Client: My target is a ParE-like toxin domain-containing protein from the PVC group, possibly just one domain of it.

Its sequence is: MKSRTRPSFWRAYDSLDPRTREAARRAYRLFADDPDHPSLRFKKLGGYEHLWSVRISEQYRAVGERSGEIVVWIWIGTHNDFDKLFG

My starting nanobody is: QLQLVESGGGLVQAGGSMRLSCAASGTIIDSLLGWHRQAPGKQRELVAKIIFASTKYDDSVKGRFTISRDNTKNTVYLQMNSLKVEDTAVYYCAAYSLLPADALYWGQGTQVTVSS

Co-folded model of the target and the binder:
């Protein structure tokens, strides 16, 4: 599984506090090692053909667009904002 | 501040087709875009969303409606086929910023009326 990012992801990432950015980096390293790790909850979003999400922490999610073995990360933010945008 | 202007609504017979357009005042390349509709006396409801290549449709329109976008024209479209009387509503274009502010922008709406 290869990861790539869009500028939109980094703009959202840059708005996070330092602890949350560190949690995102930990989740990213875990995903690079094992995308099926249970703590990531890597799953397809209901109703979307290509969107997948991972759990960064209790309150934070990241969203990517998956095409085969490539995921392009497009967004990171709170669980509340995740529900507003993608729910 | 993003501004959205819908066009293309009007009167159409059941079984007919119509294409709605939504012109944005700025770039939409990193936006989640959508169409919502509101029938008289009802709450505004999702019709379709699009972000990059990914789409989502309400079950009531799936297979009949297609959302698309042209980033060079800053425009989002809704192609509506096999229209039914129950599709009669004001259709609103929406844009969700993916920026930290998570701002939501609405157009003023365009009326679609489907006659039997």
């Amino acid at each position: 599984m290869k990861s790539r990012t869009r500028p939109s992801f980094w703009r959202a990432y840059d708005s996070l506090d330092p602890r949350t950015r560190e949690a995102a980096r930990r989740a990213y390293r875990l995903f690079a090692d094992d995308p099926d790790h249970p703590s990531l909850r890597f799953k397809k979003l209901g109703g979307y053909e290509h969107l997948w999400s991972v759990r960064i922490s209790e309150q934070y999610r990241a969203v990517g667009e998956r095409s085969g073995e490539i995921v392009v990360w497009i967004w990171i933010g709170t669980h509340n904002d995740f529900d507003k945008l993608f729910g | 501040q993003l501004q959205l202007v819908e066009s293309g609504g009007g009167l159409v017979q059941a079984g007919g087709s119509m294409r709605l357009s939504c012109a944005a005042s700025g770039t939409i390349i990193d936006s989640l875009l959508g169409w919502h509709r509101q029938a008289p006396g009802k709450q505004r409801e999702l019709v379709a969303k699009i972000i990059f290549a990914s789409t989502k449709y309400d079950d009531s329109v799936k297979g009949r409606f297609t959302i698309s976008r042209d980033n060079t024209k800053n425009t989002v479209y809704l192609q509506m086929n096999s229209l039914k009387v129950e599709d009669t509503a004001v259709y609103y274009c929406a844009a969700y910023s993916l920026l930290p502010a998570d701002a939501l922008y609405w157009g003023q709406g365009t009326q679609v009326t489907v006659s039997s």

Where is the site?

Consultant: It spans helical target residues such as Arg11, Lys84 and Leu85, strand residues Leu51, Glu65, Ile74 and Trp75, and nearby loops. Numbering is sequential along each chain, not by an antibody scheme. Every structure and outcome here is computed, with no experimental confirmation.

Client: What happens in round one, with binder proline 100 to asparagine in CDR3?

Consultant: The modelled interface improves, making this the incumbent, the best design so far and the base for further mutations. Pro100 rests against target Ser15, while Asn100 has no steady partner. Binder Ile51 loosens from target Ile74, but binder Ala101 gains target Asp81 and Leu85, and binder Asp102 forms a salt bridge with Lys84. Removing the rigid proline may let the loop settle.

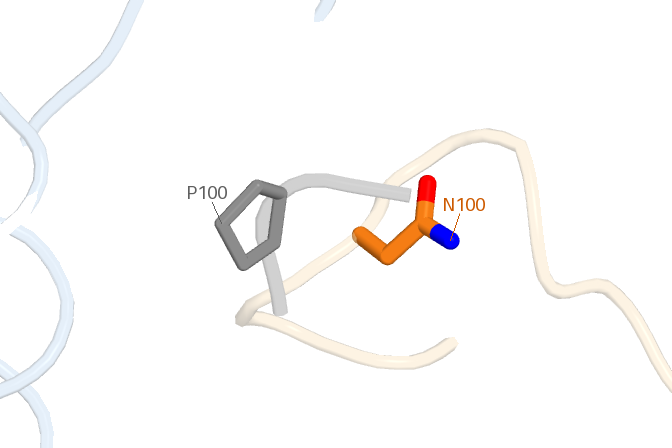
Proline 100 to asparagine, with the old binder overlaid on the new pose: old side chain gray, new orange, and no target residue (otherwise blue) near enough to draw. Dashes in these pictures mark polar contacts in a single prediction; some don't hold up in repeat predictions, and the text doesn't count them.

Client: And its neighbour, alanine 101 to phenylalanine?

Consultant: The modelled interface deteriorates, so alanine stays. Ala101 nestles against target Asp81, Lys84 and Leu85, whereas the ring lies against Arg11 and Ala12. Binder Asp30 loses its salt bridge to target Arg11, and binder Leu98 its backbone hydrogen bond to Trp75. The ring probably cannot fit alanine's space.

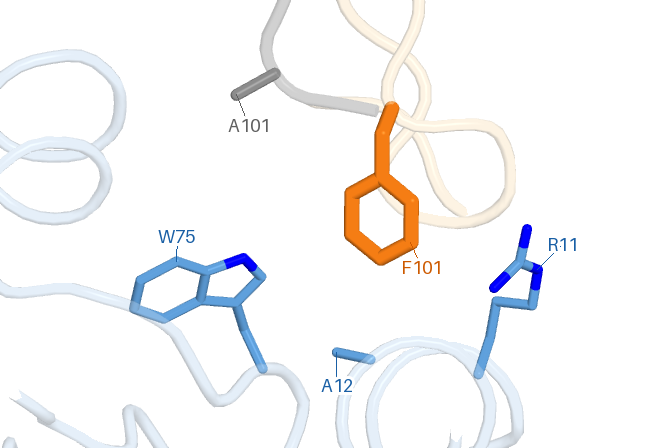
Alanine 101 to phenylalanine, old binder overlaid on the new pose, with target Arg11, Ala12 and Trp75.

Client: What about isoleucine 51 to valine, in CDR2?

Consultant: The modelled interface is essentially unchanged, and isoleucine remains. It only grazes target Leu51, Glu65 and Ile74; valine, one carbon smaller and also hydrophobic, sits against Leu51.

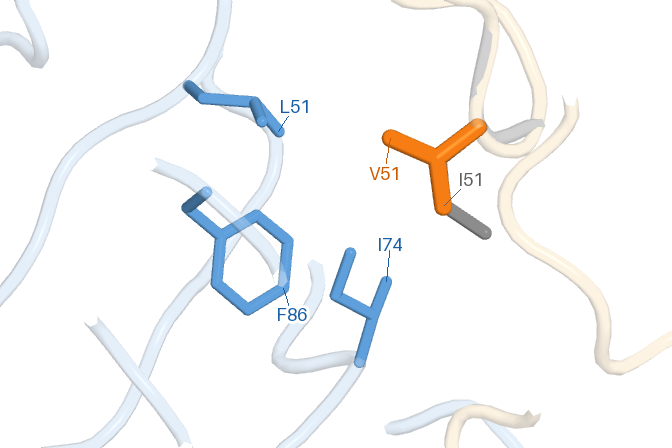
Isoleucine 51 to valine, with target Leu51, Ile74 and Phe86.

Client: Alanine 53 to arginine, in the same loop?

Consultant: The modelled interface holds level, so the incumbent stands. Both residues hydrogen-bond to target Glu65 through their backbone, and arginine's charge adds no salt bridge.

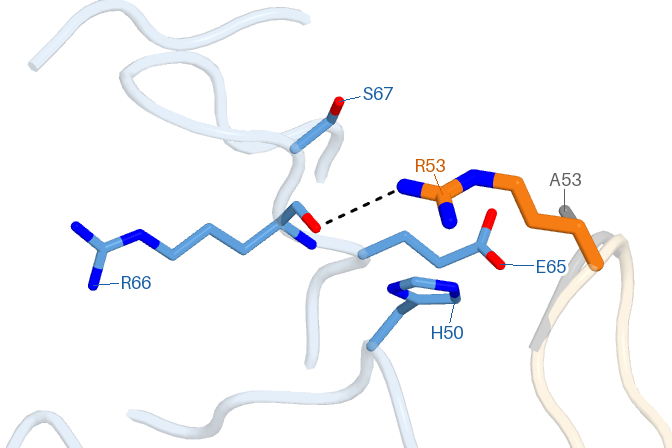
Alanine 53 to arginine, with target His50, Glu65, Arg66 and Ser67.

Client: How do serine 54 to histidine and lysine 56 to leucine fare together in CDR2?

Consultant: The modelled interface deteriorates, and both are dropped. Serine hydrogen-bonds to target Glu65 through backbone and side chain. Histidine keeps only the side-chain bond, and binder Ala53 loses its bond too. Leucine, like lysine, lies against target Gly47 and Tyr48. The lost bonds are a plausible cause, but this round cannot separate the mutations.

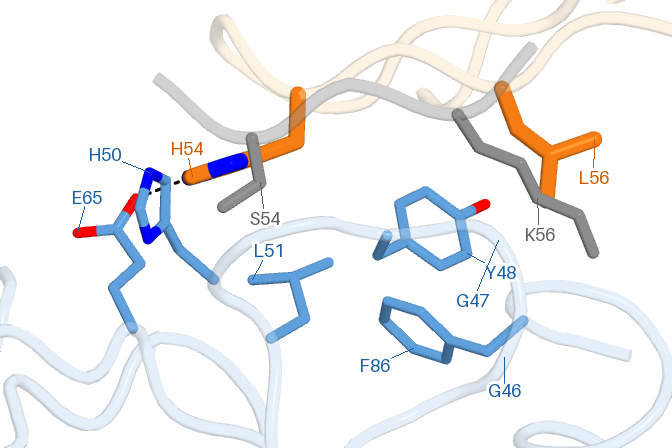
Serine 54 to histidine and lysine 56 to leucine, with target Gly47, Tyr48, Leu51 and Glu65.

Client: What if isoleucine 51 to valine comes with tyrosine 96 to arginine, in CDR3?

Consultant: The modelled interface improves, and both enter the incumbent. Tyrosine touches target Leu85; arginine keeps that contact, lies along Lys84 and hydrogen-bonds to its backbone. Valine again meets target Leu51. Since valine alone makes little difference, arginine is the likely contributor, its long, positive side chain suiting backbone carbonyls near a helix end.

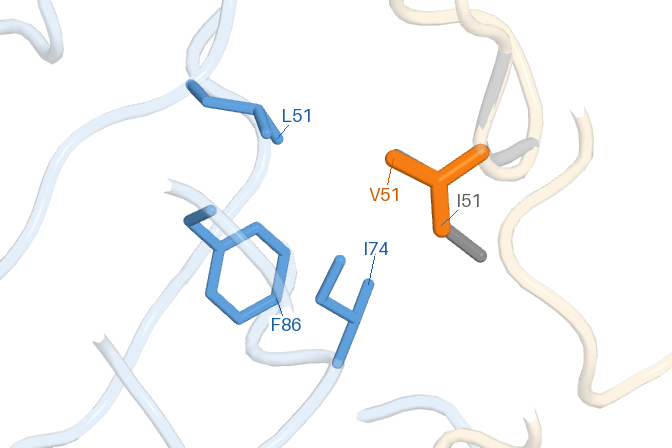
Isoleucine 51 to valine in the paired mutation, with target Leu51, Ile74 and Phe86.

Client: Tyrosine 57 to histidine, in CDR2?

Consultant: There is no real change in the modelled interface, so tyrosine stays. Either ring only brushes target Gly47, though binder Val51 now reaches target Ile74.

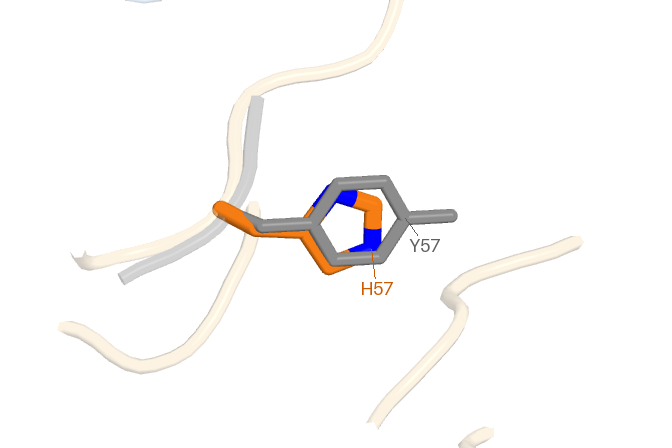
Tyrosine 57 to histidine, with no target residue near enough to draw.

Client: And leucine 32 to valine, in CDR1?

Consultant: The modelled interface improves, and valine is carried forward. Leucine contacts target Leu85 and Phe86. Valine keeps only Leu85, while binder Leu98 takes up Phe86. The shorter side chain may let CDR3 fit this hydrophobic patch better, even though binder Leu99 leaves target Ala12 and binder Asp102 nears the similarly charged Asp81.

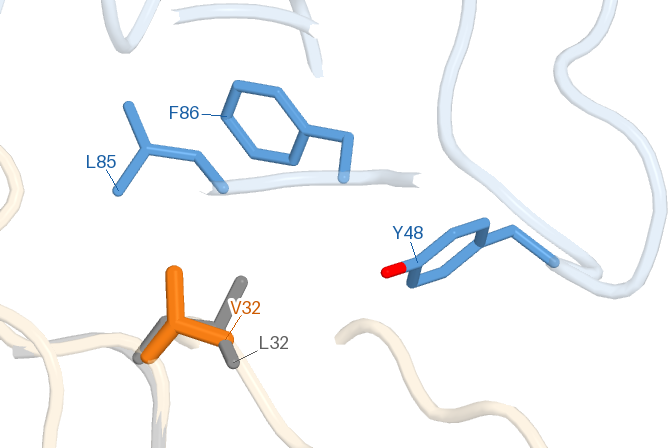
Leucine 32 to valine, with target Tyr48, Leu85 and Phe86.

Client: What does serine 54 to arginine do?

Consultant: The modelled interface deteriorates, so serine is retained. Arginine forms a salt bridge with target Glu65 and touches His50, but serine's hydrogen bonds to Glu65 disappear, as does binder Ala53's. Binder Leu98 also leaves target Phe86. Opposite charges apparently cannot replace a close backbone fit.

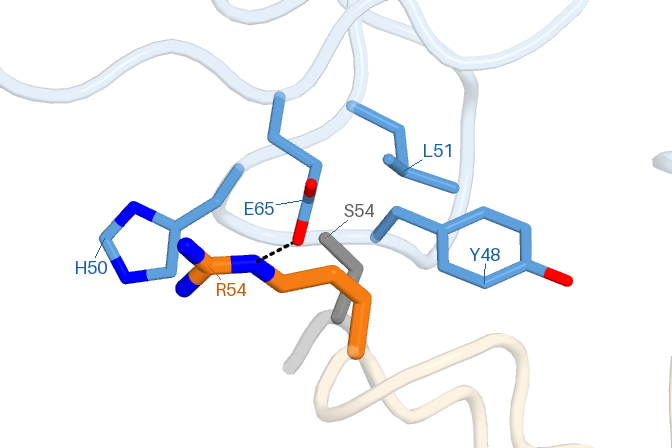
Serine 54 to arginine, with target Tyr48, His50, Leu51 and Glu65.

Client: Valine 32 to isoleucine, together with alanine 101 to leucine?

Consultant: The modelled interface deteriorates sharply, and neither is kept. Isoleucine adds target Phe86 to valine's Leu85 contact, while leucine loses alanine's contact with Lys84. Binder Asp30, Arg96 and Leu98 lose their polar links to target Arg11, Lys84 and Trp75, respectively. Added bulk may displace the loops, though neither mutation can be blamed alone.

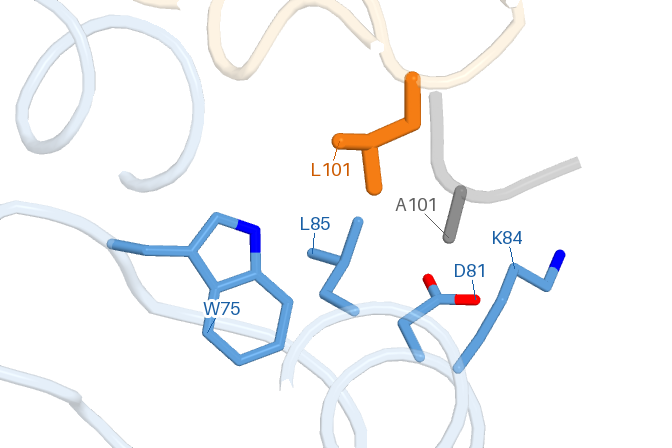
Alanine 101 to leucine, with target Trp75, Asp81, Lys84 and Leu85.

Client: How about lysine 49 to leucine, in CDR2?

Consultant: The modelled interface stays much the same, and lysine remains. Lysine hydrogen-bonds to the backbone of target Leu85 and Gly87, whereas leucine merely skims Tyr48. The contacts do not explain why losing those bonds costs so little.

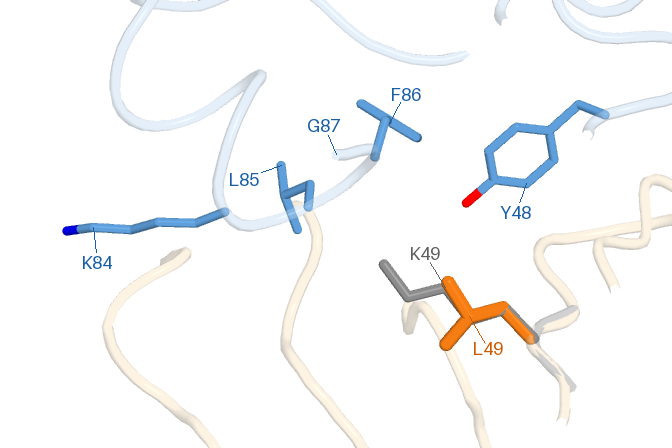
Lysine 49 to leucine, with target Tyr48, Leu85 and Gly87.

Client: Alanine 53 to glycine?

Consultant: This leaves the modelled interface about level, so alanine stays. The hydrogen bond to target Glu65 survives, as it comes from the backbone and needs no side chain.

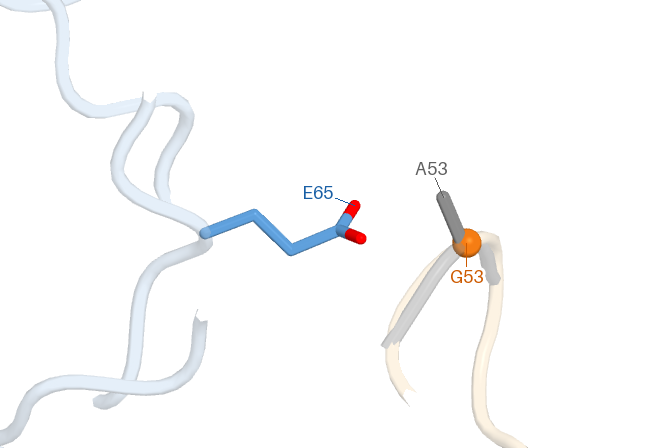
Alanine 53 to glycine, with target Glu65.

Client: And leucine 99 to histidine, in CDR3?

Consultant: The modelled interface holds steady, and the incumbent stands. Histidine keeps leucine's contact with target Arg11 and adds Ser8, but binder Asp30 loses its salt bridge. Gains and losses may cancel.

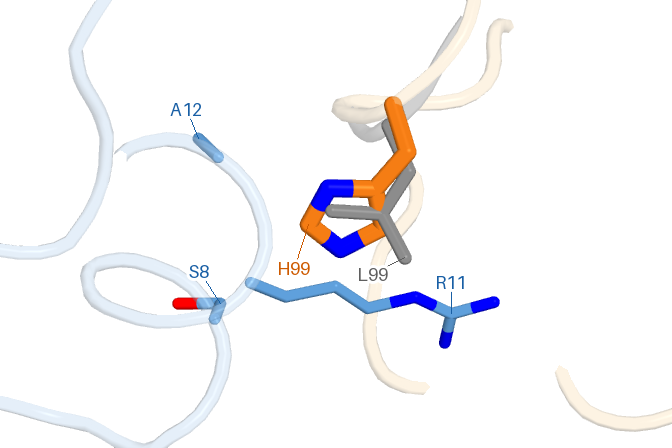
Leucine 99 to histidine, with target Ser8, Arg11 and Ala12.

Client: What of leucine 99 to glutamine with alanine 103 to threonine, also in CDR3?

Consultant: The modelled interface neither improves nor deteriorates appreciably, so the pair is set aside. Glutamine still lies against target Arg11 and adds a hydrogen bond to Ser8's backbone. Neither residue at binder position 103 makes lasting contact.

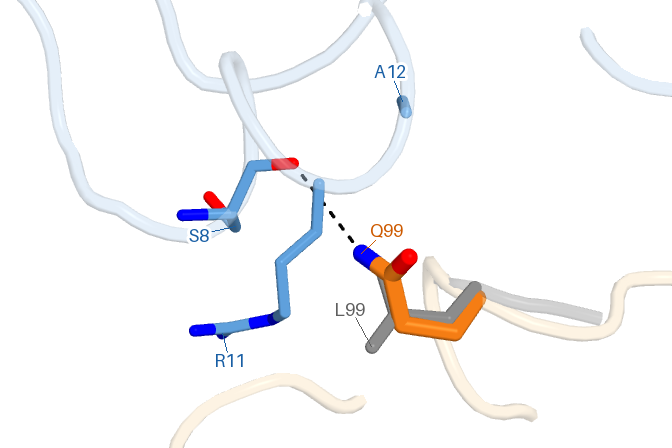
Leucine 99 to glutamine, with target Ser8, Arg11 and Ala12.

Client: Aspartate 102 to glutamate, in that loop?

Consultant: The modelled interface is effectively unchanged, and aspartate stays. Both acids pair with target Lys84 and sit near the negative Asp81, so extra length preserves both the attraction and the likely repulsion.

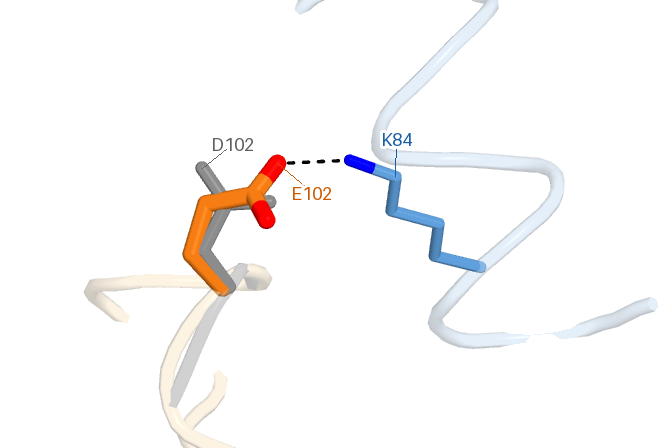
Aspartate 102 to glutamate, with target Lys84.

Client: What happens with serine 54 to proline?

Consultant: The modelled interface deteriorates, so proline is dropped. It still touches target Leu51 and Glu65, but has neither a hydroxyl nor a backbone amide hydrogen to donate. Serine's bonds to Glu65 vanish along with binder Ala53's, which probably explains the decline.

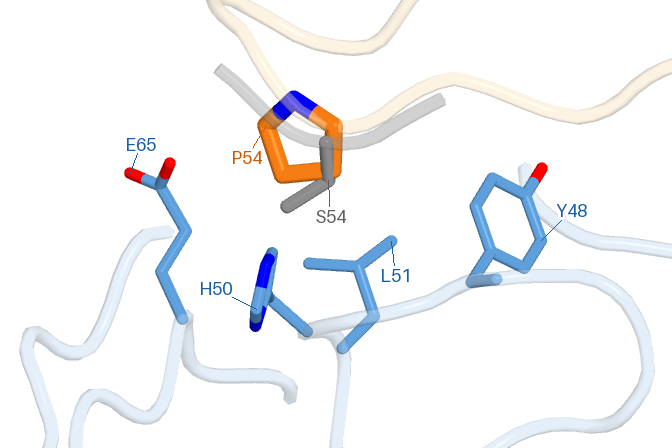
Serine 54 to proline, with target Tyr48, His50, Leu51 and Glu65.

Client: And serine 54 to phenylalanine?

Consultant: Here the modelled interface deteriorates greatly, and serine remains. The ring adds contact with target Ile74, but binder positions 53 and 54 lose their hydrogen bonds to Glu65. Binder Phe52 also leaves target Arg6, and binder Arg96 loses its bond to Lys84. The bulk seems to disturb the fit beyond CDR2.

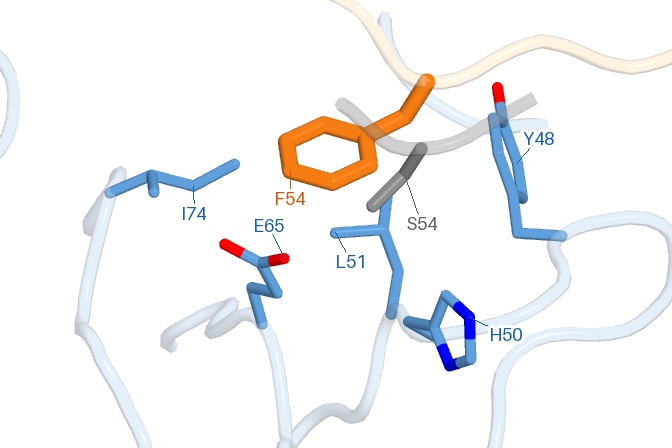
Serine 54 to phenylalanine, with target Leu51, Glu65 and Ile74.

Client: Phenylalanine 52 to isoleucine, in CDR2?

Consultant: The modelled interface deteriorates, so the incumbent keeps its ring. Both residues touch target Arg6 and Ile74, and isoleucine adds Glu65. Target Phe86 trades binder Leu98 for Val51. A flat ring may suit Arg6 better, but the contacts give no clear explanation.

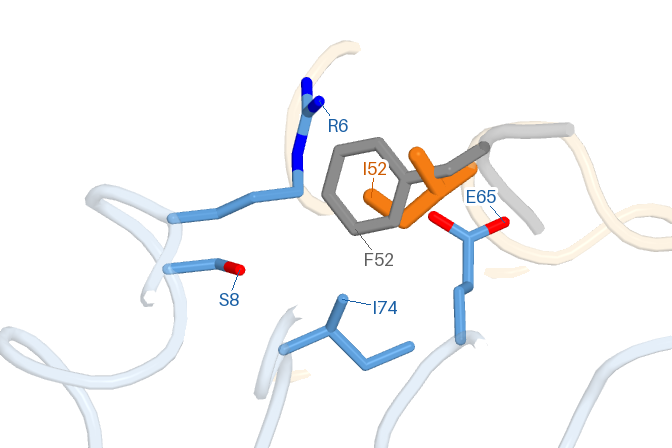
Phenylalanine 52 to isoleucine, with target Arg6, Ser8, Glu65 and Ile74.

Client: How about leucine 98 to lysine with alanine 101 to asparagine, in CDR3?

Consultant: The modelled interface deteriorates steeply, and both are discarded. Lysine keeps the backbone bond to target Trp75 but loses leucine's packing against Trp75, Leu85 and Phe86. Asparagine hydrogen-bonds to target Asp81 but leaves Lys84, which also loses its bond from binder Arg96. A charge probably suits the hydrophobic patch poorly, though the two effects cannot be separated.

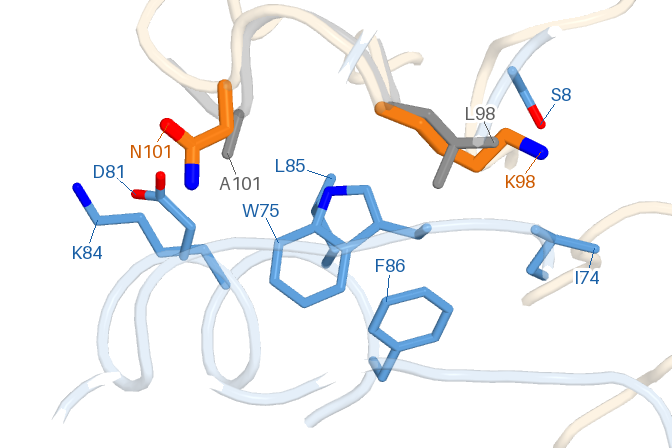
Leucine 98 to lysine and alanine 101 to asparagine, with target Trp75, Asp81, Lys84, Leu85 and Phe86.

Client: Which design comes out best overall?

Consultant: The one combining leucine 32 to valine, isoleucine 51 to valine, tyrosine 96 to arginine and proline 100 to asparagine. Its modelled interface improves greatly on the start and is predicted with confidence.

Its sequence is: QLQLVESGGGLVQAGGSMRLSCAASGTIIDSVLGWHRQAPGKQRELVAKIVFASTKYDDSVKGRFTISRDNTKNTVYLQMNSLKVEDTAVYYCAARSLLNADALYWGQGTQVTVSS

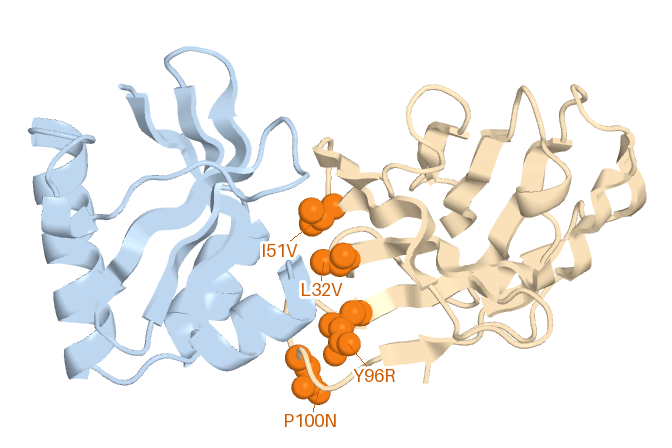
The whole final complex, target pale blue and binder pale orange, with side chains that differ from the start as orange spheres.

Client: So what does this target want from a binder?

Consultant: The predictions favor hydrophobic cover for target Trp75, Leu85 and Phe86, supplied by binder Leu98 and a compact Val32. Around that patch, they favor Arg96 reaching the backbone of target Lys84, a small Ala101, an acid at 102, and asparagine over proline at 100.

In CDR2, they favor aromatic Phe52 against target Arg6 and Ile74, and a small, hydrogen-bonding Ser54 that lets the backbone at 53 and 54 engage target Glu65. Binder positions 49, 51, 53, 57, 99 and 103 tolerate the substitutions tried.

They argue against bulk or proline at 54, a large ring at 101 and, less certainly because those mutations come in pairs, other enlargements at 101 or a charge at 98. An extra contact is not predicted to pay when it costs the backbone hydrogen bonds to target Glu65 or Trp75.